A nanobody against a bacterial lipoprotein, one change at a time

The target is a lipoprotein from Verrucomicrobiaceae, shown as a sequence that may be one domain of it: MKSLPLLALASLLLCSCSGTHSTIRDGYAYQMTEDQAGTLVDTVIRSNIVNDRMLPGSKLVASGYDRAMTDTQTYTATAVAVPRLNAYGFEVQHEGTMFNGPTKAKHIFATLNERAALVGPRVSVK
The starting binder is a nanobody, and residues in both chains are numbered sequentially as shown: EVQLVESGGGLVQAGGSLRLSCVASGINSNLDAVAWYRQPPGNERDWVATIGTNKINYADSVKGRFTVSRDNAKNTLYLQMNSLEPEDTATYYCWDILRDIWGQGTLVTVSS

Predicted complex (target, then binder):
Amino acid sequence: MKSLPLLALASLLLCSCSGTHSTIRDGYAYQMTEDQAGTLVDTVIRSNIVNDRMLPGSKLVASGYDRAMTDTQTYTATAVAVPRLNAYGFEVQHEGTMFNGPTKAKHIFATLNERAALVGPRVSVK
Amino acid sequence: EVQLVESGGGLVQAGGSLRLSCVASGINSNLDAVAWYRQPPGNERDWVATIGTNKINYADSVKGRFTVSRDNAKNTLYLQMNSLEPEDTATYYCWDILRDIWGQGTLVTVSS
């Protein structure tokens, strides 16, 4: 009965900090080739990994694992084909512990779109 | 692995012309989407022009005076600068947009 409140509090904090998940996308795409879209997601994810490594991905999916102090983060960028428009839109997913992960995912998403807009015309997917 | 090297900078009188080159080298170094930026002395980098998939865009300050072109056989991007003004004085950089690689820059000085 002693220390149970402290153990319960510690358990609650661990459960509360176990992780977050976020997904960021919009209704736009950019006219570009598959190779261009694949290079862009790989490069932008790679530039945002500071302390660890890229994970295995595919031509249009880049993932990276990063570590800050006791926290781990995984960021995944996907180039989503819109074949009718010869274009690609982007989706960024984050999973990890709770502090700066969602903000970094927003940064990755913004960087992808800013660079894609330089490569080709923006088109509405809707 | 990929390196970009700008060249062709120098001193030129106002009203003059200059052609800059950006050469890519290294494995899988083919230029694709590339931009020109410039950094005037004591200032931040400013966008000049972009050559992308289907379009070439210019900053308003250089439209009609600057032209971007590409020679794929030489893996080289060019910036033709005409009617140069003292305000065009800057270090000029090329940027591989997809790979996020910058060249080291080439200095252009336009004297009055």
């Amino acid at each position: 009965m002693k220390s149970l409140p402290l153990l319960a509090l510690a358990s609650l904090l661990l459960c509360s900090c176990s992780g977050t998940h976020s997904t960021i996308r919009d209704g736009y795409a950019y006219q570009m080739t598959e190779d261009q879209a694949g290079t862009l997601v790989d490069t932008v994810i790679r530039s945002n990994i500071v302390n660890d490594r890229m994970l295995p991905g595919s031509k249009l999916v880049a993932s990276g694992y990063d570590r800050a102090m006791t926290d781990t983060q995984t960021y995944t960028a996907t180039a989503v084909a819109v074949p009718r428009l010869n274009a690609y839109g982007f989706e960024v997913q984050h999973e990890g512990t709770m502090f700066n992960g969602p903000t970094k995912a927003k940064h990755i998403f913004a960087t992808l779109n800013e660079r894609a807009a330089l490569v080709g015309p923006r088109v509405s997917v809707k | 692995e990929v390196q970009l090297v700008e060249s062709g900078g120098g001193l030129v009188q106002a009203g003059g012309s200059l052609r800059l080159s950006c050469v890519a080298s290294g494995i899988n170094s083919n230029l694709d989407a590339v931009a020109w930026y410039r950094q005037p002395p004591g200032n931040e980098r400013d966008w000049v022009a972009t050559i992308g998939t289907n379009k070439i865009n210019y900053a308003d300050s250089v439209k009609g005076r600057f032209t971007v072109s590409r020679d794929n056989a030489k893996n080289t991007l060019y910036l033709q600068m005409n009617s140069l003004e003292p305000e065009d004085t800057a270090t000029y950089y090329c940027w591989d947009i997809l790979r996020d690689i910058w060249g080291q820059g080439t200095l252009v000085t336009v004297s009055s």

The structures here are computed models, and each change in binding was judged by a structure prediction model's score for the interface, not by a laboratory measurement.

What happens if isoleucine 97 of the binder, in the CDR3 loop, is cut back to alanine (I97A)? Predicted affinity falls, and the working design stays as it is. I97 packs against the target's R115 and L118; A97 makes only slight contact with them and with L40. The binder's T53 also loses a hydrogen bond to the target's Q36, although A33 gains packing on L118. The likely reason is size: alanine offers much less nonpolar surface.

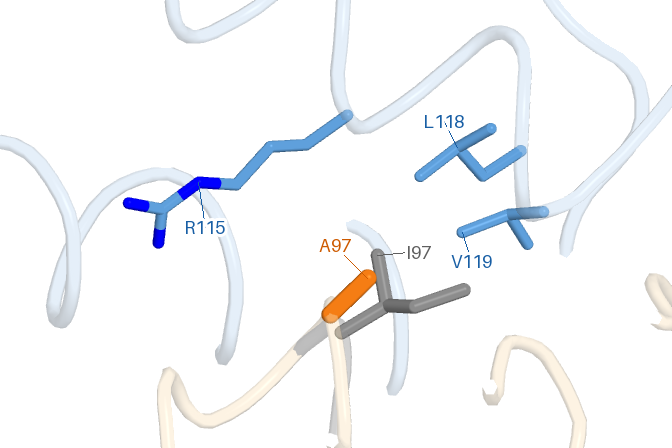
Close-up of I97A, with the old side chain in gray, the new one in orange and the target's R115, L118 and V119 in blue. The close-ups each come from a single predicted structure, whose polar contacts are dashed; some don't hold up in repeat predictions, and the text doesn't count them.

Next door in CDR3 is L98. Could it become a long, charged arginine (L98R)? This candidate ranks far lower and is set aside. L98 packs on the target's Q36, T39 and L40, and its backbone hydrogen-bonds to T43. With R98 the model finds no reliable placement, so no new contacts can be read. Perhaps a large, charged side chain suits a spot filled by a mid-sized nonpolar one poorly.

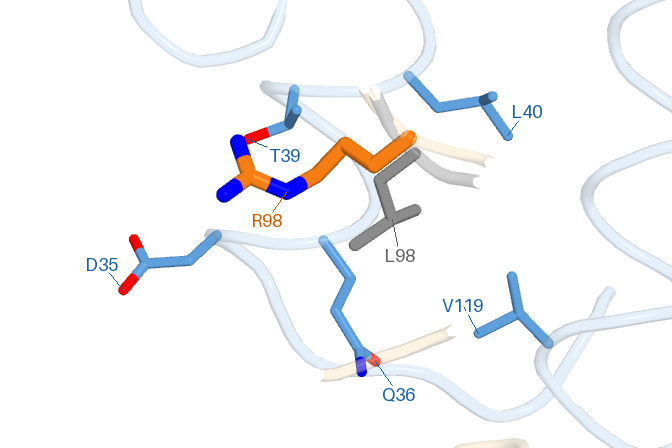
Close-up of L98R, laid onto the earlier design's pose, with the target's D35, Q36, T39, L40 and V119.

Two polar residues, D32 in CDR1 and T53 in CDR2, both reach the target's Q36. What if they change together, as D32T+T53V? The pair is predicted to be strongly deleterious, and neither mutation is kept. Before the change, D32 hydrogen-bonds to and packs on Q36, while T53 hydrogen-bonds to Q36 and to the backbone of V119, with a backbone-to-backbone bond to V119 as well. Afterwards the model gives no dependable pose. Losing a charge and a hydroxyl may both matter, but this candidate cannot separate them.

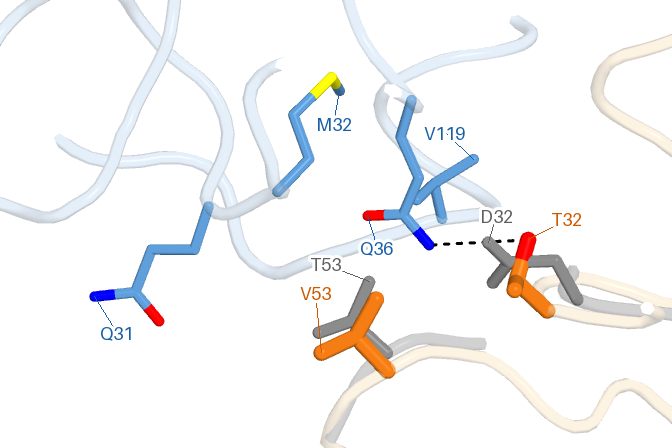
Close-up of D32T+T53V, with the target's Q31, M32, Q36 and V119.

Suppose T53V is paired instead with a mutation in CDR3, R99W, which puts a broad aromatic ring near the target's T39 and T43. Does T53V+R99W help? It ranks lower, so the working design is unchanged. W99 does pack on T39 and T43, which R99 only grazes. V53 keeps the backbone bond to V119 and packs on that residue, but the hydrogen bond to Q36 is gone, and D32 no longer packs on Q36. Valine cannot hydrogen-bond through its side chain, a plausible part of the loss, though the pair leaves the blame undivided.

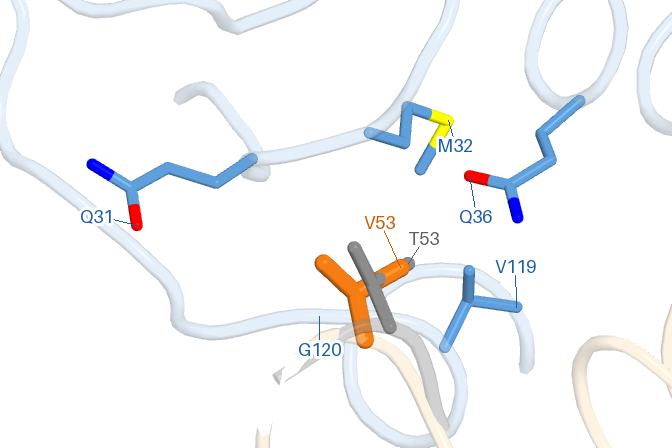
Close-up of T53V in the T53V+R99W candidate, with the target's Q31, M32, Q36, V119 and G120.

If charge is a problem at position 98, would a nonpolar but larger ring do, as in L98F? By the score it is far inferior, and L98 stays. The leucine's packing on Q36, T39 and L40 and its backbone bond to T43 are the contacts at stake, and once more the model offers no trustworthy pose to replace them. Since phenylalanine is nonpolar, polarity alone cannot account for both results here; greater size is one feature that arginine and phenylalanine share.

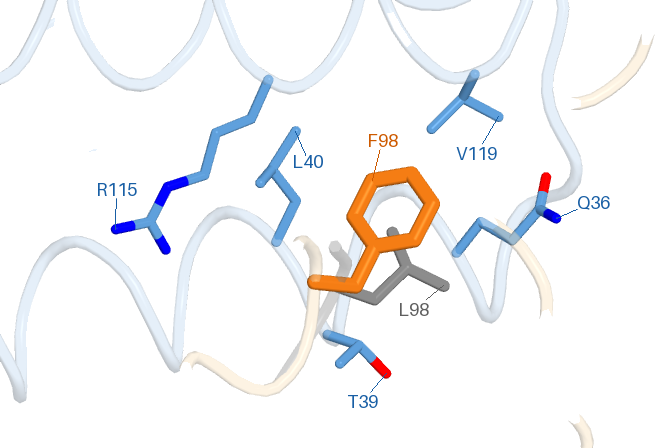
Close-up of L98F, with the target's Q36, T39, L40, R115 and V119.

In CDR2, N54 only brushes the target's Q31, and K55 has no steady contact with the target. What do glycine and isoleucine do there, as N54G+K55I? The pair is predicted to be beneficial, and both mutations are carried forward in the working design. G54 touches nothing steadily, while I55 now packs on the target's P121. A nonpolar side chain meeting a nonpolar proline is a reasonable explanation, although the two mutations were not tried apart.

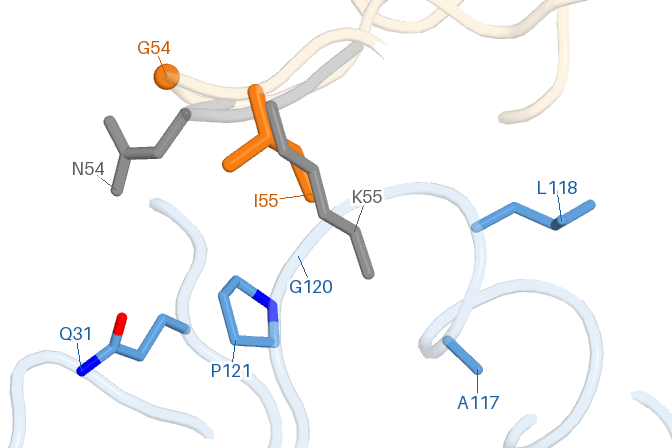
Close-up of N54G+K55I, with the target's Q31, A117, L118, G120 and P121.

With G54 and I55 in place, how does T53V fare by itself? Predicted affinity drops, and T53 is retained. The threonine's hydrogen bond to Q36 disappears; the backbone bond to V119 survives, and V53 packs on V119. In CDR3, L98 also loses its packing on T39. Valine is close to threonine in size but lacks the hydroxyl, so the lost polar contact is the likeliest cause.

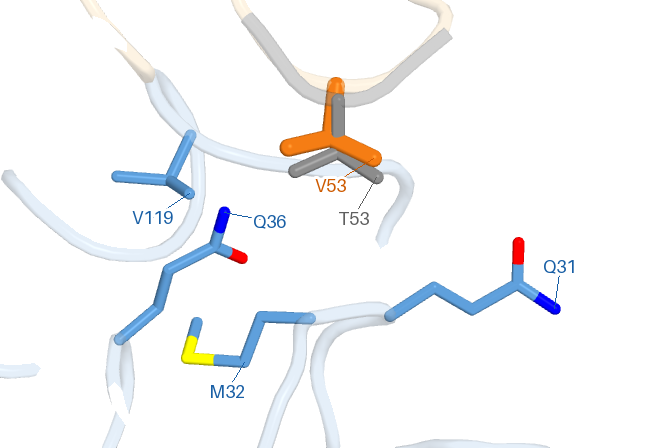
Close-up of T53V, with the target's Q31, M32, Q36 and V119.

Does the new CDR2 make the binder more tolerant of I97A? It does not: the candidate is inferior by the score, and I97 remains. Firm packing on R115 and L118 shrinks to faint contact. D32 stops packing on Q36, I55 loses P121, and T53 trades its bond to Q36 for one to the backbone of V119, while A33 gains L118. Lost nonpolar surface again seems the simplest reading.

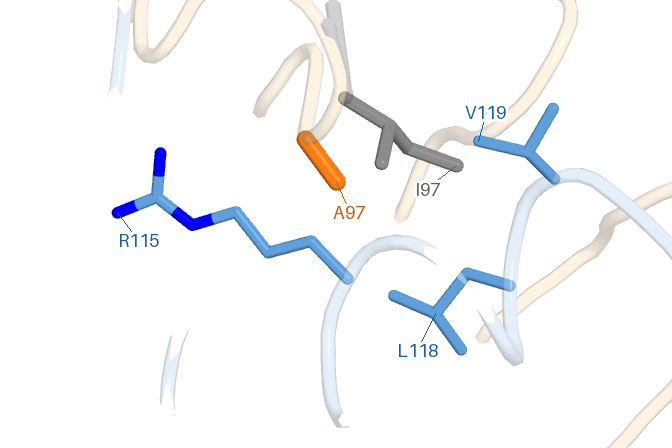
Close-up of I97A in the design carrying G54 and I55, with the target's R115, L118 and V119.

And R99W alone, without a mutation at T53? It ranks far lower, so R99 stays. The tryptophan packs on T39, where the arginine had only light contact with T39 and T43. Elsewhere, D32 loses its packing on Q36 and L98 its packing on T39. The bulk of the ring may disturb its neighbors, so that a gain at one residue is paid for at others.

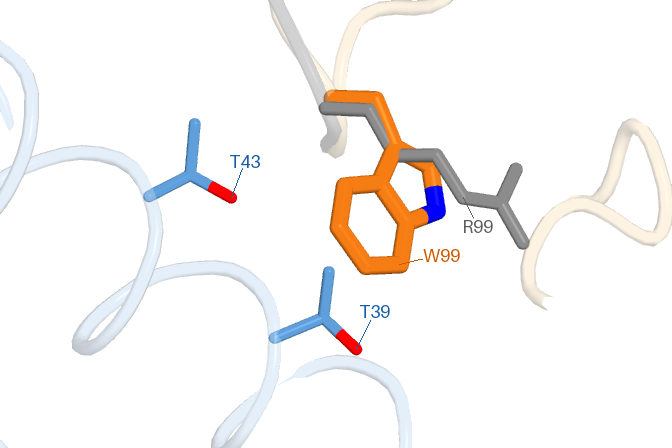
Close-up of R99W, with the target's T39 and T43.

What if the nonpolar swap in CDR2 and the trimmed side chain in CDR3 are combined, as T53V+I97A? The result is strongly deleterious by prediction, and neither is adopted. V53 packs on V119 but has lost both the bond to Q36 and the backbone bond to V119. A97 barely reaches L40, R115 and L118, and I55 lets go of P121. Each mutation also ranks lower alone, so a missing hydroxyl and missing nonpolar surface may both contribute.

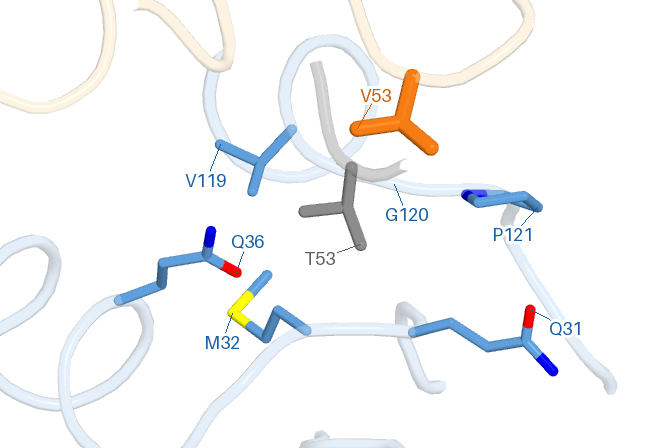
Close-up of T53V in the T53V+I97A candidate, with the target's Q31, M32, Q36, V119, G120 and P121.

D32 carries a negative charge in CDR1. Is glutamate, with the same charge on a slightly longer side chain, an equal substitute (D32E)? The candidate ranks lower, and the aspartate is kept. E32 still hydrogen-bonds to and packs on Q36, so the local contacts look the same. The differences lie in CDR3, where W95 loses L118 and L98 loses T39. The added length may shift how the loops settle, but that is only a guess.

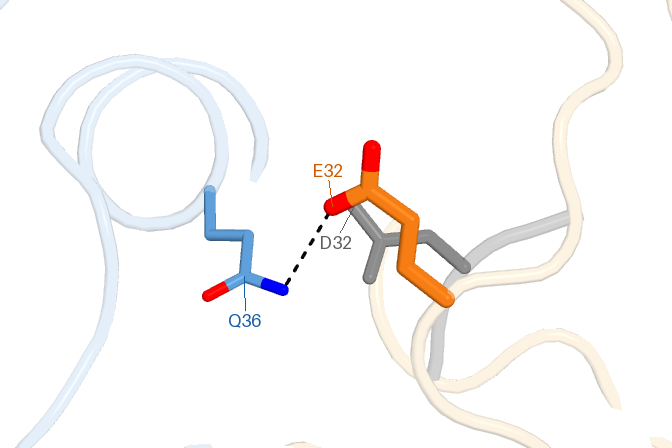
Close-up of D32E, with the target's Q36.

Could a shorter, uncharged polar residue replace the arginine near T39 and T43, as in R99N? Predicted affinity falls, and R99 stays. Both side chains make the same light contact with those two threonines, and no other contact change is seen. The contacts therefore do not explain the result.

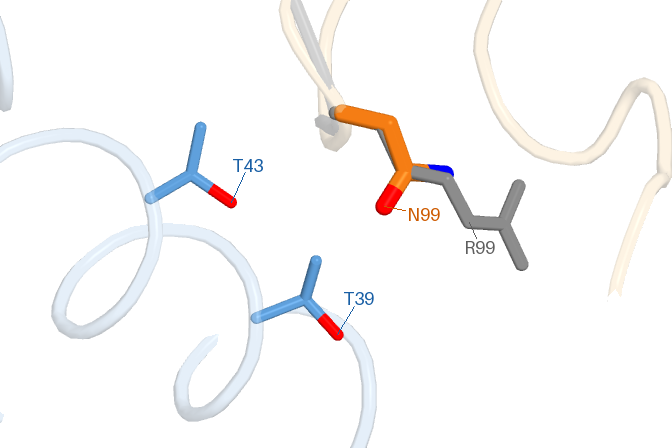
Close-up of R99N, with the target's T39 and T43.

Now a double mutation in CDR3: I97E+R99T, which puts a negative charge where the isoleucine packs and a small polar residue beside it. How does it do? Far worse by the score, and both original residues are kept. I97's packing on R115 and L118 and R99's light touch on T39 and T43 are replaced by no dependable pose. A charged side chain is a poor match for nonpolar L118, even with R115 nearby, but the share owed to R99T is unknown.

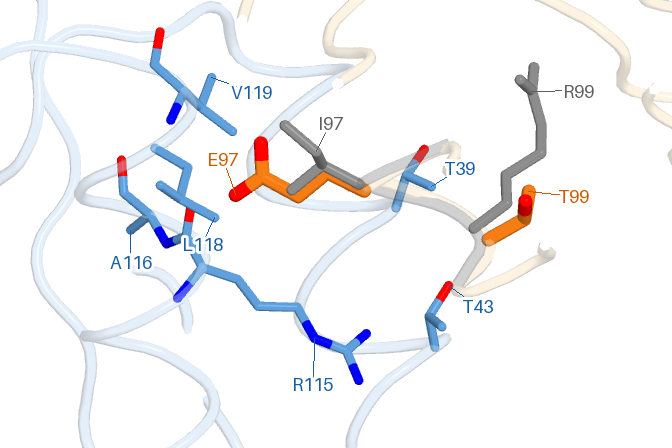
Close-up of I97E+R99T, laid onto the earlier design's pose, with the target's T39, T43, R115, A116, L118 and V119.

Leucine has the same size and nonpolar character as isoleucine, only a different shape. Is I97L a neutral swap? No; it is predicted to be markedly deleterious, and I97 stays. L97 still packs on L118 but no longer on R115, and nearby W95 loses L118 while L98 loses T39. The position appears to be sensitive to side-chain shape as well as size.

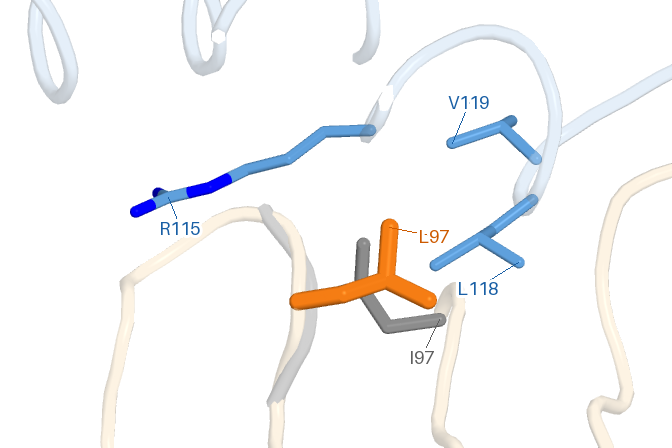
Close-up of I97L, with the target's R115, L118 and V119.

T50, in CDR2, makes light contact with the target's L118. Would a larger nonpolar side chain, T50L, grip it better? It ranks lower, and T50 remains. L50 touches L118 as lightly as the threonine did, so the extra nonpolar bulk brings no visible gain. The contacts do not show where the loss comes from.

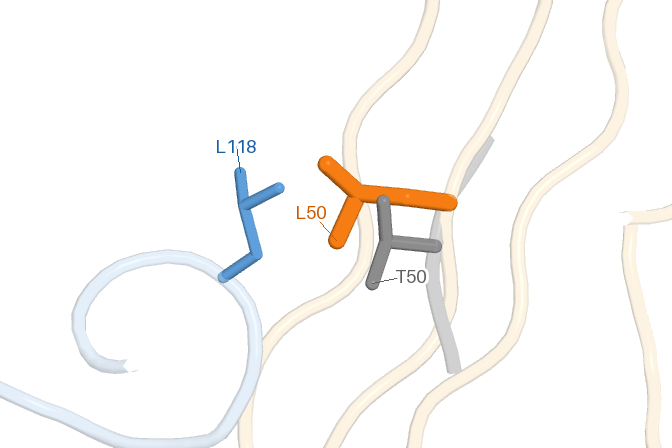
Close-up of T50L, with the target's L118.

What remains of T53's role if its side chain is cut down to a methyl group, as in T53A? Predicted affinity falls sharply, and the threonine is kept. A53 holds on to the backbone bond with V119 but loses the hydrogen bond to Q36. As with valine, the hydroxyl is missing, which again points to that polar contact as important.

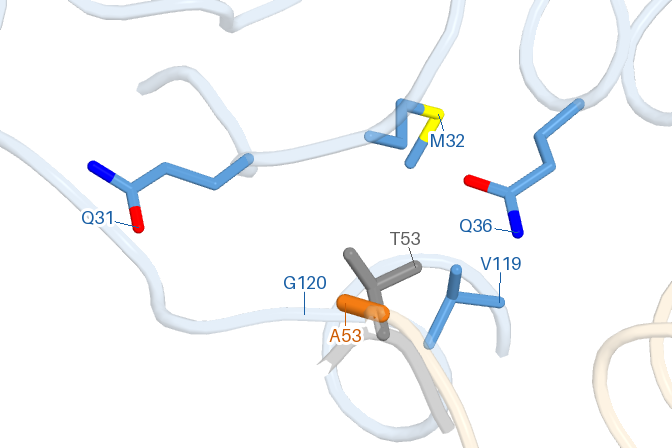
Close-up of T53A, with the target's Q31, M32, Q36, V119 and G120.

If position 50 goes smaller rather than larger, with serine in place of threonine (T50S), what follows? The candidate ranks higher, and S50 joins G54 and I55 in the working design. S50 now packs on L118, which T50 only grazed, although W95 gives up its own packing there. A smaller side chain may allow a closer approach, which would also fit the poorer showing of leucine.

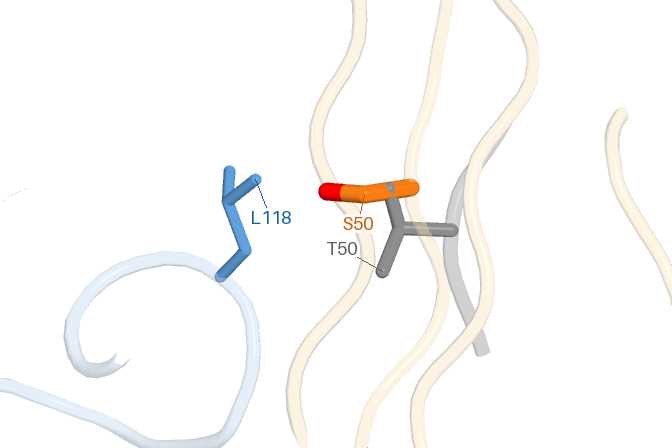
Close-up of T50S, with the target's L118.

A33 in CDR1 packs on the target's V119, and I51 in CDR2 lightly touches L118. Does enlarging one and trimming the other, A33I+I51V, improve the fit? The pair is far inferior by the score, and neither is carried forward. I33 still packs on V119, but V51 has no steady contact. D32 loses its packing on Q36, S50 its packing on L118, and T53 exchanges its bond to Q36 for one to the backbone of V119. The larger I33 may crowd its surroundings, though the two effects cannot be told apart.

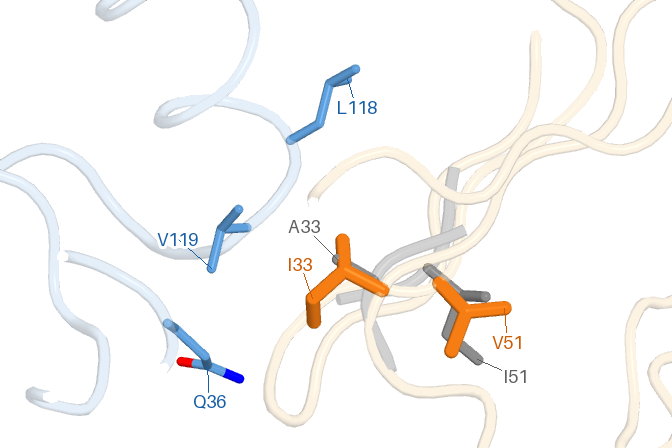
Close-up of A33I+I51V, with the target's Q36, L118 and V119.

With S50 now packing on L118, can the binder spare the isoleucine in CDR3 (I97A)? Predicted affinity falls steeply, and I97 stays. A97 makes only faint contact with L40, R115 and L118, and S50 loses its packing on L118 too. The missing nonpolar surface remains the likely cause.

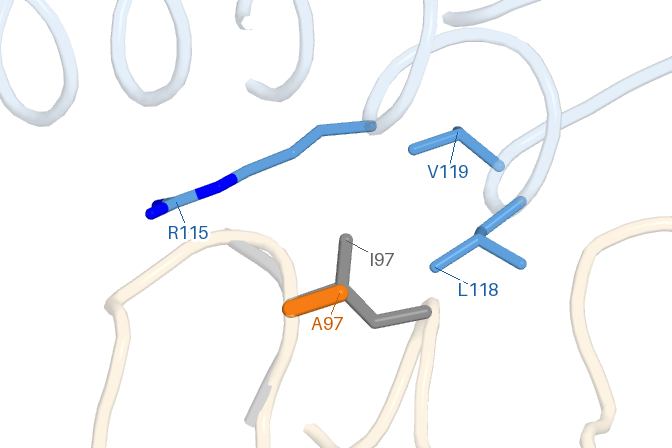
Close-up of I97A in the design carrying S50, G54 and I55, with the target's R115, L118 and V119.

The best design overall is the starting nanobody with T50S+N54G+K55I: EVQLVESGGGLVQAGGSLRLSCVASGINSNLDAVAWYRQPPGNERDWVASIGTGIINYADSVKGRFTVSRDNAKNTLYLQMNSLEPEDTATYYCWDILRDIWGQGTLVTVSS

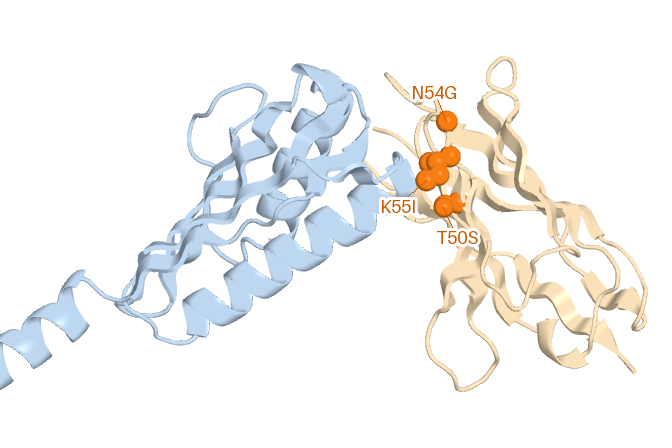
The whole final complex, with the target in pale blue, the binder in pale orange and the side chains that differ from the start as orange spheres.

What, then, does this target want from a binder? The predictions favor a nonpolar CDR3 held closely to its present shape. Position 97 wants isoleucine against R115 and L118: alanine ranks lower each time, and leucine ranks far lower. Position 98 wants leucine beside Q36, T39 and L40, since arginine and phenylalanine both cost the model its pose. R99 is best left alone, even though its contacts are slight and do not show why.

Around the target's Q36, polar side chains matter. T53 should keep its hydroxyl, as valine and alanine both lose the bond to Q36 and rank lower. D32 is favored over glutamate; threonine was tried there only alongside T53V, so its own effect is open.

In CDR2, position 50 favors a small serine against L118 over threonine or leucine. At the edge, a nonpolar residue at 55 can meet P121, though I55 was tested only together with G54. A33 and I51 are safest unchanged, with the doubt that they were altered only as a pair. W95 and D100 were never mutated; in the final model W95 packs on R115 and D100 forms a salt bridge with it, which makes them reasonable to keep.

The things to avoid, by these predictions, are charge or extra bulk at 98, lost nonpolar surface at 97, and a side chain at 53 that cannot hydrogen-bond.